# Mutating an antibody against a DUF4224 protein

The target is a DUF4224 domain-containing protein from Oxalobacteraceae.

Target sequence (residues written without a prefix): MGMFLTPEELIDYTGRKLKSKQIEALRKMGVPFRVNACGRPVVTTLAVEGSRQPTPAVEPQWTPKLHG

Starting antibody Fv (heavy chain H: and light chain L:, each numbered sequentially): VH: EVQLVESGGGLVQPGGSLRLSCAASGFTRKFPYINWVRQAPGKGLEWVGEIMILGKRSTTHYAESVKGRFTISRDDSKNSLYLQMNSLKTEDTAVYYCARILLFPSLYPNDEDAKDPWGQGTTVTVSS VL: DIVMTQTPLSLSVTPGQPASISCKSSQSLLHNNEFNLLNWVLQKPGQSPQRLIYEASNRDSGVPDRFSGSGSGTDFTLKISRVEAEDVGVYYCMQIRYLRTFGQGTKLEIK

Modelled complex:
């Protein structure tokens, strides 16, 4: 399945072309995302669909909780 | 500038089907959060459903009152959306609007991208 | 299911007087501690609905400054500081945080 938004879909979703502006928009929108090693925001299709459900959106900040 | 125009309304018997169209013009390459909203005669506005379009993918949601009977779809070649209405009931009688309803207009960089246009409406009458 | 409750449902106002419309949501519309996802929509007689206020308090382009939106979380208010004849119509609050739900509408008339 297409599990992640493509770069073009991310532009359409956030309204922004620059990575830093996309990250800012996703953070303000409360949409779960990760930042990959290249500094690009990575958003799953599940995260986008989850933001439209009748439950409160969870603002995810991926943070390692414990060290291996 | 995005403009929306509905069409396809008419008279149909209970149990019948009808397809409404919502034509967009002034299109950029995105159509997020297009909604169908209806208004029964003398009544308030009622949300029917939404389609969120991202590139080639789309996600739909429906009001409980129409779930399983109504389907929103897209035709990119015509910059159009459809509301397929099946198993129609007399309580589906209404003016049907298509409208963009953005979640976060303040995040858009210019006013044109942040607008919520509404169409003029198309009338559906479900009656014997 | 989220419930949106408007009061009053009908309002008759002498021109130049203020008007106030309340909208209450059964769930908080404050999203991500950033946005109150509540719009005010006006339907003038014989016209399609049009957005007046977005994010609870931001006036749309072209909306006169006599209109102001306020509130947060579950309680919201639309105020018109001095009602004019062109303001007649039905005012709806609409929550957009959890899909969409309209309030019942408030019909504004001129005495």
């Amino acid at each position: 399945m297409g599990m992640f938004l493509t770069p073009e879909e991310l532009i359409d979703y956030t309204g922004r072309k620059l990575k830093s502006k996309q990250i800012e928009a996703l953070r303000k929108m409360g949409v779960p995302f990760r930042v990959n090693a290249c500094g690009r925001p990575v958003v799953t299709t599940l995260a986008v669909e989850g933001s439209r459900q009748p439950t409160p959106a969870v603002e995810p900040q991926w943070t390692p909780k414990l060290h291996g | 500038e995005v403009q929306l125009v509905e069409s396809g309304g008419g008279l149909v018997q209970p149990g019948g089907s009808l397809r409404l169209s919502c034509a967009a013009s002034g299109f950029t390459r995105k159509f997020p959060y297009i909604n169908w909203v209806r208004q029964a005669p003398g009544k308030g506005l009622e949300w029917v459903g939404e389609i969120m379009i991202l590139g080639k993918r789309s996600t739909t949601h429906y009001a409980e009152s129409v779930k399983g009977r109504f389907t929103i779809s897209r035709d990119d070649s015509k910059n159009s959306l459809y509301l397929q209405m099946n198993s129609l009931k007399t309580e589906d009688t209404a003016v049907y609007y298509c409208a963009r309803i953005l979640l976060f207009p303040s995040l858009y960089p210019n006013d044109e991208d942040a607008k919520d246009p509404w169409g003029q409406g198309t009338t559906v009458t479900v009656s014997s | 299911d989220i419930v949106m409750t408007q009061t009053p449902l009908s309002l008759s106002v002498t021109p130049g007087q203020p008007a106030s419309i309340s909208c209450k949501s059964s769930q908080s519309l404050l999203h991500n501690n950033e946005f109150n996802l509540l719009n005010w929509v006006l339907q003038k007689p014989g016209q399609s609905p049009q957005r007046l206020i977005y994010e609870a308090s931001n006036r749309d382009s072209g909306v006169p400054d006599r209109f102001s939106g306020s509130g947060s979380g579950t309680d919201f208010t639309l105020k018109i500081s001095r009602v004019e004849a062109e303001d007649v119509g039905v005012y709806y609050c609409m929550q957009i945080r959890y899909l969409r739900t309209f309030g019942q509408g408030t019909k504004l008339e001129i005495k």

All structures and binding effects described here are computed predictions, not measurements.

## Candidate 1

What do H:F104Q and L:N32R together do to the starting design?

Predicted binding is greatly reduced, so the start remains the working design. Originally, H:F104 in CDR-H3 rests on M29, while L:N32 in CDR-L1 touches G30 and hydrogen-bonds to the backbone of R27 and K28. The mutant cannot be placed reliably. Polar glutamine may suit methionine poorly, and arginine may be too long for those backbone bonds, but their effects cannot be separated.

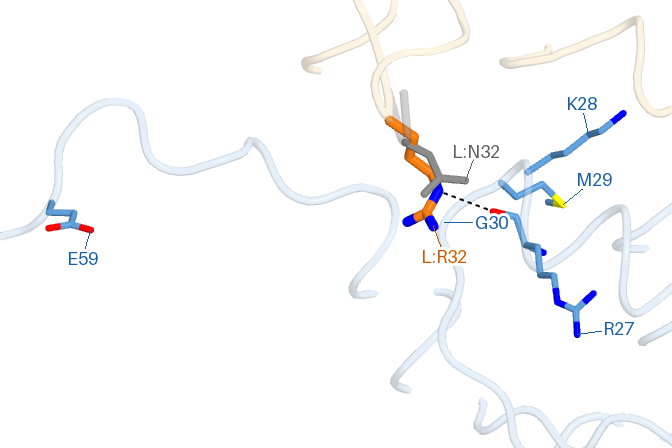
L:N32R near R27, K28, M29 and G30, with the old side chain gray, the new one orange and target residues blue. Throughout, dashed lines are the polar contacts of just the one model drawn; the text follows the consensus of the predictions, so the two can differ.

## Candidate 2

How does H:E50H in CDR-H2 fare?

It ranks lower and is dropped. The glutamate forms a salt bridge with R52, which a mostly neutral histidine is unlikely to reproduce. With no dependable model of the mutant complex, it is unclear whether the missing charge or the histidine itself is responsible.

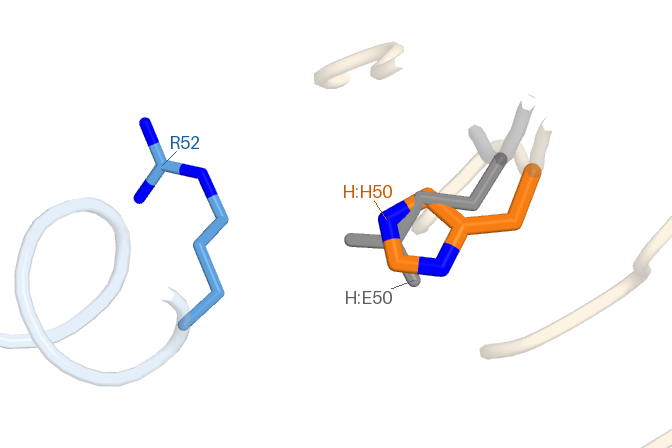
H:E50H beside target R52.

## Candidate 3

What follows from pairing H:F104V with L:H31L?

Predicted binding is essentially unchanged, and neither mutation is kept. Valine touches M29 as phenylalanine does. In CDR-L1, leucine exchanges histidine's hydrogen bond to the M29 backbone for packing against that residue. Elsewhere, L:F35 reaches M29, H:Y33 meets R52 and H:H61 hydrogen-bonds to E49. The nonpolar methionine seems to accept several hydrophobic partners.

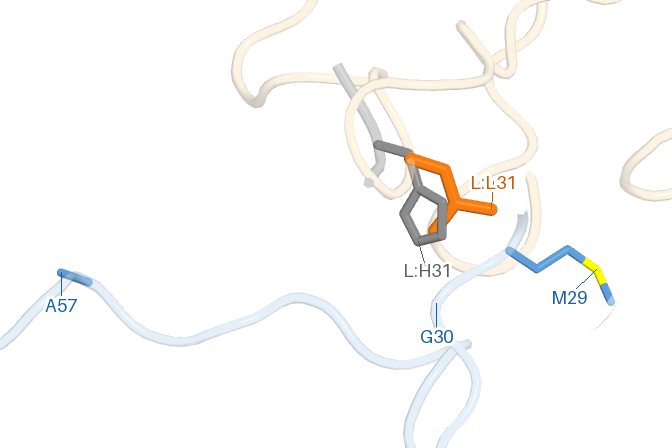
L:H31L with target M29, G30 and A57.

## Candidate 4

Do H:M52I in CDR-H2 and H:L107I in CDR-H3 shift the prediction?

The pair is predicted to be harmless but is not adopted. H:M52I moves that position's contact from V48 to R52. H:L107I keeps the M29 contact, though its backbone no longer hydrogen-bonds to R16. Both side chains remain hydrophobic and similar in size, which may explain the tolerance.

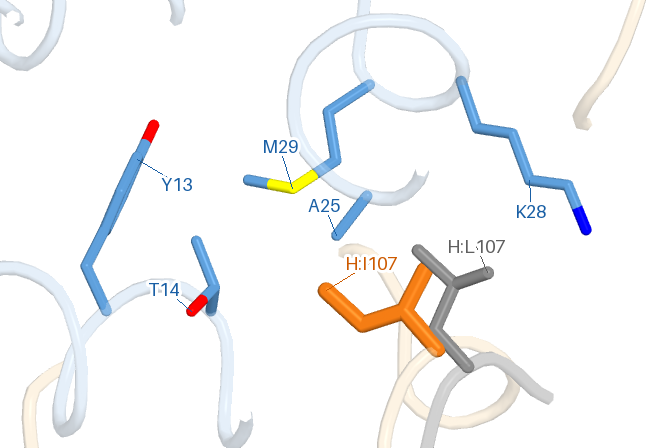
H:L107I among target Y13, T14, A25, K28 and M29.

## Candidate 5

What happens when H:D116S removes a negative charge from CDR-H3?

Predicted affinity holds level, and the working design stands. Neither aspartate nor serine touches the target consistently. H:K30 loses its contact with D12 at no apparent cost.

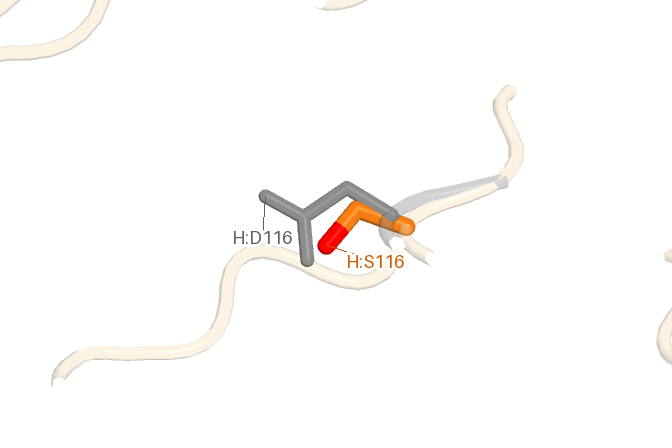
H:D116S, with no target residue near enough to draw.

## Candidate 6

How does the design respond to H:Y33F with L:N32F?

The result is a large predicted loss, and the pair is discarded. H:Y33 in CDR-H1 only grazes Y13 and R52, whereas L:N32 bonds to the backbone of R27 and K28. Phenylalanine's side chain cannot make those hydrogen bonds, so the light-chain mutation is a plausible cause. However, it is not tested alone, and the mutant's placement is uncertain.

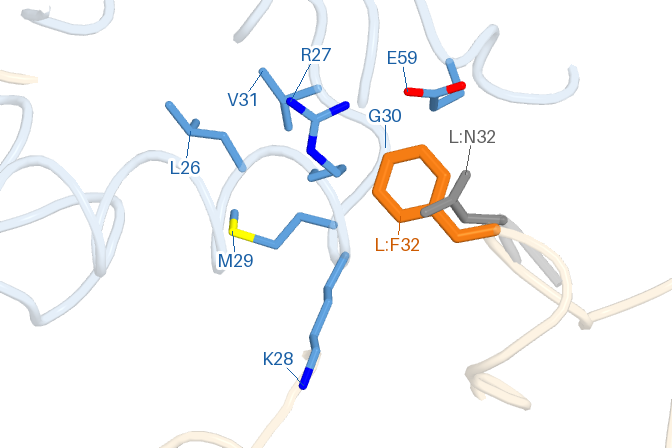
L:N32F laid onto the earlier design's pose, near target R27, K28, M29 and G30.

## Candidate 7

What is the effect of H:P109V in CDR-H3?

It ranks about the same, so proline stays. Both residues lie against R16, suggesting that this contact can be made by a small nonpolar side chain without proline's rigid ring.

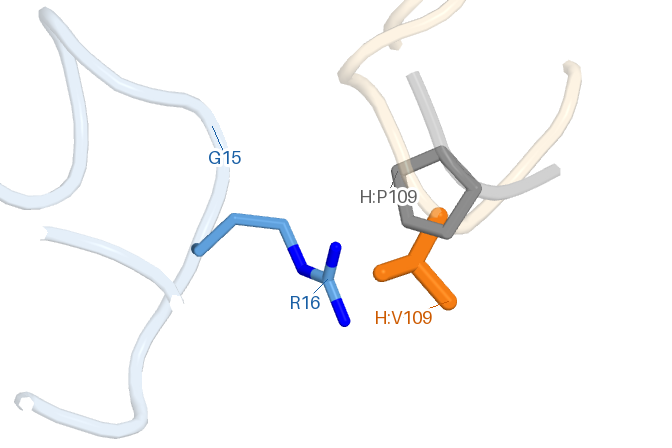
H:P109V next to target G15 and R16.

## Candidate 8

What does the larger ring of L:Y98W do in CDR-L3?

There is no clear predicted gain or loss, and tyrosine is retained. Tyrosine lies along P54, T55 and P56, while tryptophan covers Q53 and P54. This target loop appears to accommodate either aromatic surface.

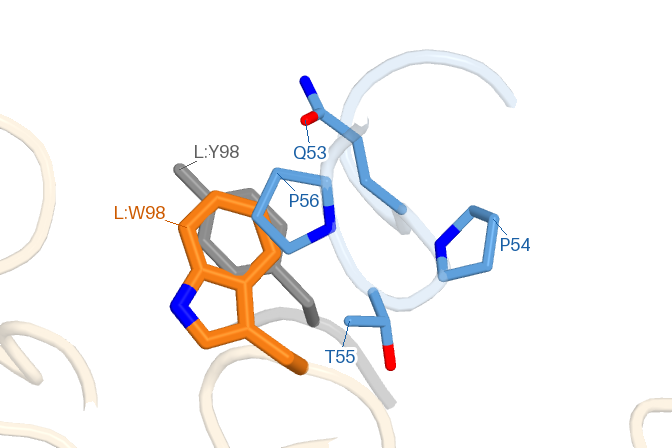
L:Y98W along target Q53, P54, T55 and P56.

## Candidate 9

Where does H:Y33W in CDR-H1 rank?

It roughly ties with the working design and is set aside. Tyrosine's glancing contacts with Y13 and R52 give way to firmer packing on Y13, while H:K30 leaves D12. These changes may offset each other, or both may matter little.

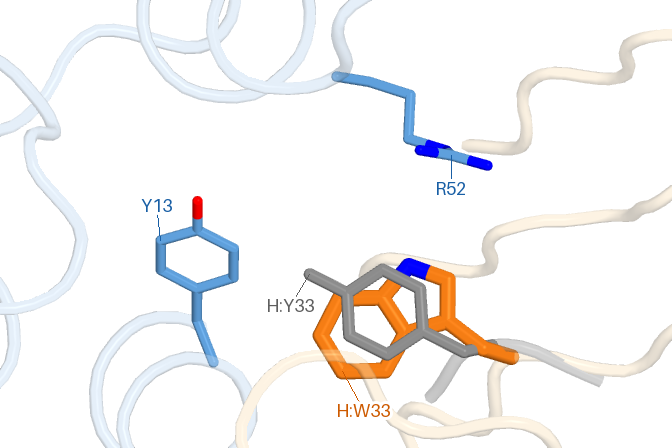
H:Y33W with target Y13 and R52.

## Candidate 10

What comes of combining H:L102V and H:N110D in CDR-H3?

Predicted binding is improved, and both mutations enter the working design. Neither position has a steady target contact before or after, but new contacts appear elsewhere. H:Y108 hydrogen-bonds to the Y13 backbone, H:Y33 packs against R52 and L:Q27 meets P56. The mutations may alter how the loop sits, although neither can be credited individually.

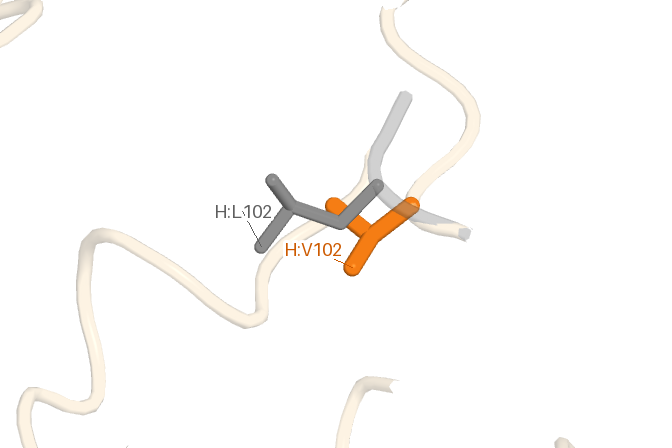
H:L102V, with no target residue within drawing distance.

## Candidate 11

Does H:A114R, also in CDR-H3, change anything?

Predicted affinity rises, and the mutation is carried forward. A small nonpolar residue becomes a long, positively charged one, yet neither engages the target steadily. The contacts do not explain this gain.

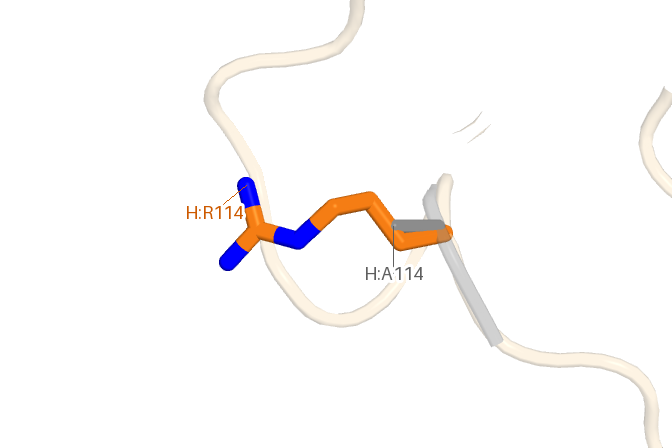
H:A114R, with no target residue close enough to show.

## Candidate 12

How do H:L54V and L:N32Y compare with the working design?

Together they are predicted to be harmful and are dropped. H:L54 in CDR-H2 spans L5, E9 and Y13, but the shorter valine reaches only L5. Tyrosine at L:32 keeps the G30 contact and loses the backbone bonds to R27 and K28.

H:R57 also gives up its bond to G2 and switches its salt bridge from E9 to E49, while H:T59 loses contact with E49. Either mutation, or both, could account for the loss.

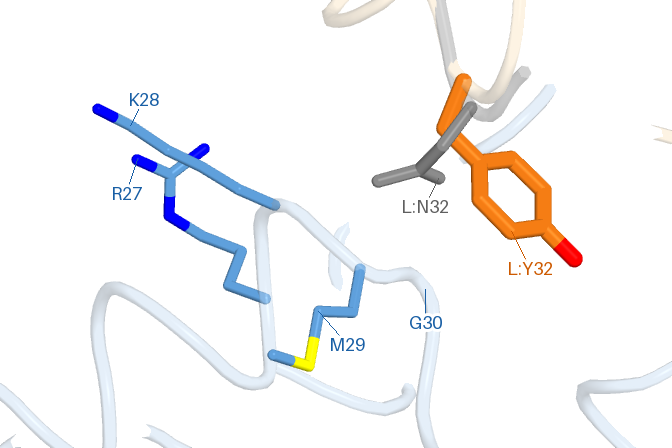
L:N32Y beside target R27, K28, M29 and G30.

## Candidate 13

What results from H:R57K in CDR-H2 with H:Y108W in CDR-H3?

Predicted affinity falls, so neither is kept. Lysine preserves the E9 salt bridge and touches G2, but lacks arginine's T45 contact and its hydrogen bonds to the G2 and F4 backbone. Tryptophan still lies on T14 and G15 but loses tyrosine's bond to the Y13 backbone.

H:L54 regains its D12 contact and the H:L107 backbone bonds to R16, apparently without compensating. Preserving charge and aromatic character may not be enough when specific hydrogen bonds disappear.

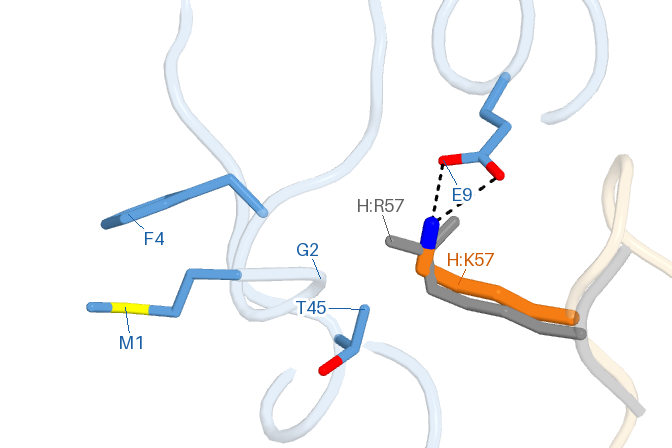
H:R57K among target M1, G2, F4, E9 and T45.

## Candidate 14

How does L:N32T fare on its own?

It ranks far lower and is rejected. Threonine loses the backbone bonds to R27 and K28 and merely brushes G30. Nearby, L:H31 loses its bond to M29, and L:E34 and L:F35 come off K28. L:N33 gains a bond to the K28 backbone and joins H:Y108 in touching M29, but this does not rescue the prediction.

This candidate isolates L:32. Threonine is polar but shorter and branched, so the reach and geometry of asparagine's amide probably matter. That reading also fits the losses in candidates carrying arginine, phenylalanine or tyrosine here.

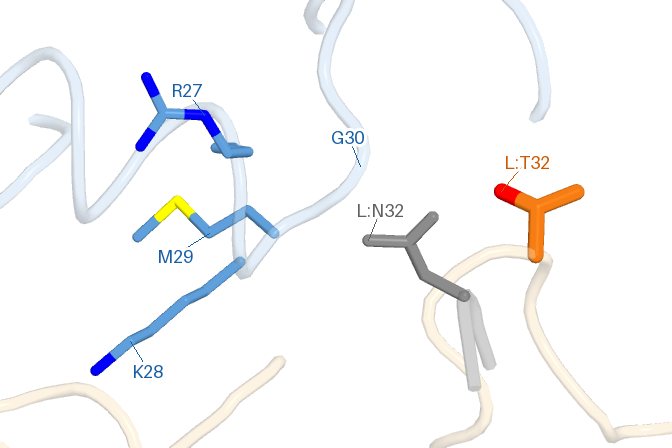
L:N32T near target R27, K28, M29 and G30.

## Candidate 15

What happens with H:P32Y in CDR-H1 and H:K56D in CDR-H2?

The pair brings a predicted gain and joins the working design. Neither proline nor tyrosine at H:32 holds a target contact. At H:56, lysine only skims E9, whereas aspartate rests against M1, and neighbouring H:R57 adds packing against E9. Replacing a positive neighbour with a negative one may help position that arginine, but H:P32Y could also contribute through loop shape.

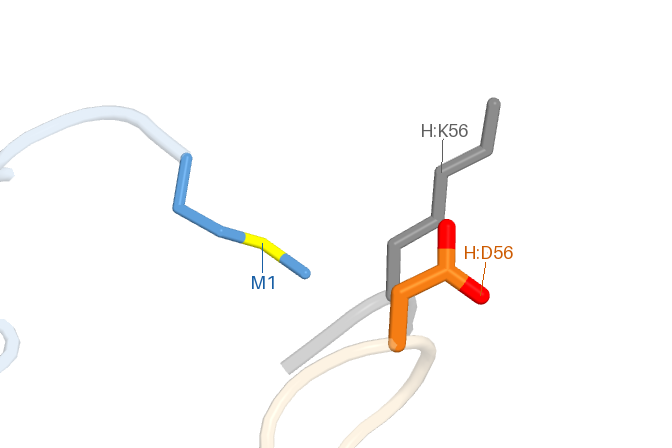
H:K56D beside target M1.

## Candidate 16

What do H:E50Y and H:T59R do together in CDR-H2?

Predicted binding is about unchanged, and the pair is not adopted. Tyrosine gives up the R52 salt bridge and finds no steady partner, while arginine, like threonine, scarcely reaches E49. H:K30 gains contact with D12 and L:N32 with M29, as H:Y33 leaves R52 and L:L99 leaves P54. The salt bridge appears dispensable in this setting, so its removal may not fully explain the H:E50H result.

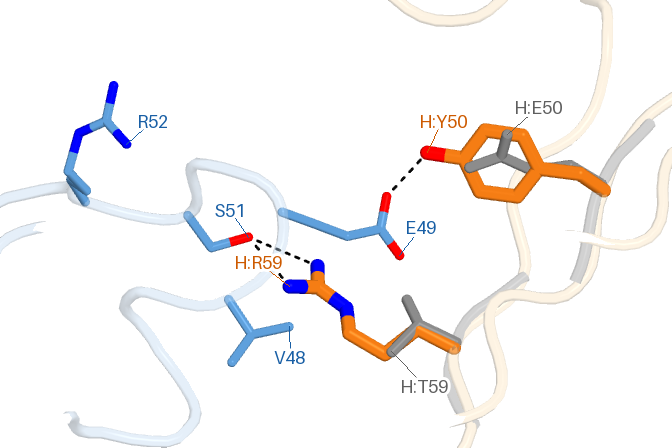
H:T59R and H:E50Y with target V48, E49, S51 and R52.

## What the predictions favor

The best design is candidate 15, which carries H:P32Y, H:K56D, H:L102V, H:N110D and H:A114R. It ranks far higher than the start, and its interface is modelled with confidence.

Final sequence: VH: EVQLVESGGGLVQPGGSLRLSCAASGFTRKFYYINWVRQAPGKGLEWVGEIMILGDRSTTHYAESVKGRFTISRDDSKNSLYLQMNSLKTEDTAVYYCARIVLFPSLYPDDEDRKDPWGQGTTVTVSS VL: DIVMTQTPLSLSVTPGQPASISCKSSQSLLHNNEFNLLNWVLQKPGQSPQRLIYEASNRDSGVPDRFSGSGSGTDFTLKISRVEAEDVGVYYCMQIRYLRTFGQGTKLEIK

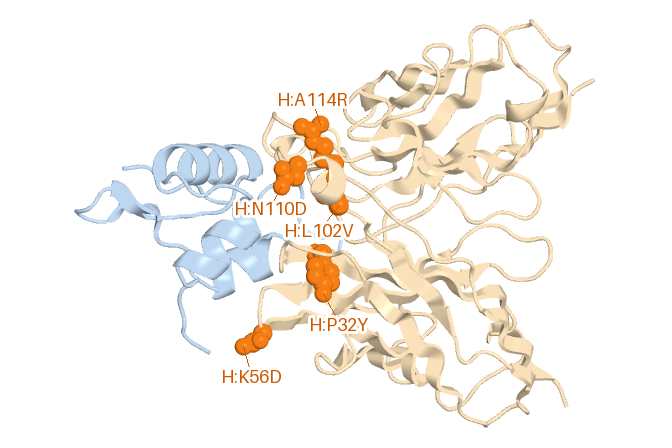
The whole final complex, with the target pale blue, the binder pale orange and side chains that differ from the start as orange spheres.

The predictions favor side chains that hydrogen-bond to the target's backbone. The clearest case is asparagine at L:32, facing R27 and K28. Arginine at H:57, which bonds to G2 and F4 and pairs with E9, and tyrosine at H:108, which bonds to Y13, also look worth keeping, though they are tested only together.

Packing positions appear more permissive. M29 accepts phenylalanine or valine at H:104 and leucine or isoleucine at H:107. Proline or valine serves at H:109, and tyrosine or tryptophan at H:33 and L:98. Leucine at H:54 covers more of the target than valine and is the safer choice. Glutamate at H:50 complements R52 but is not required in every setting.

The predicted gains come from mutations at or beyond the edge of the interface: valine at H:102 with aspartate at H:110, arginine at H:114, and tyrosine at H:32 with aspartate at H:56. The predictions argue against replacing L:N32, placing histidine at H:50, or assuming that a similar side chain will preserve a hydrogen bond to the target's backbone.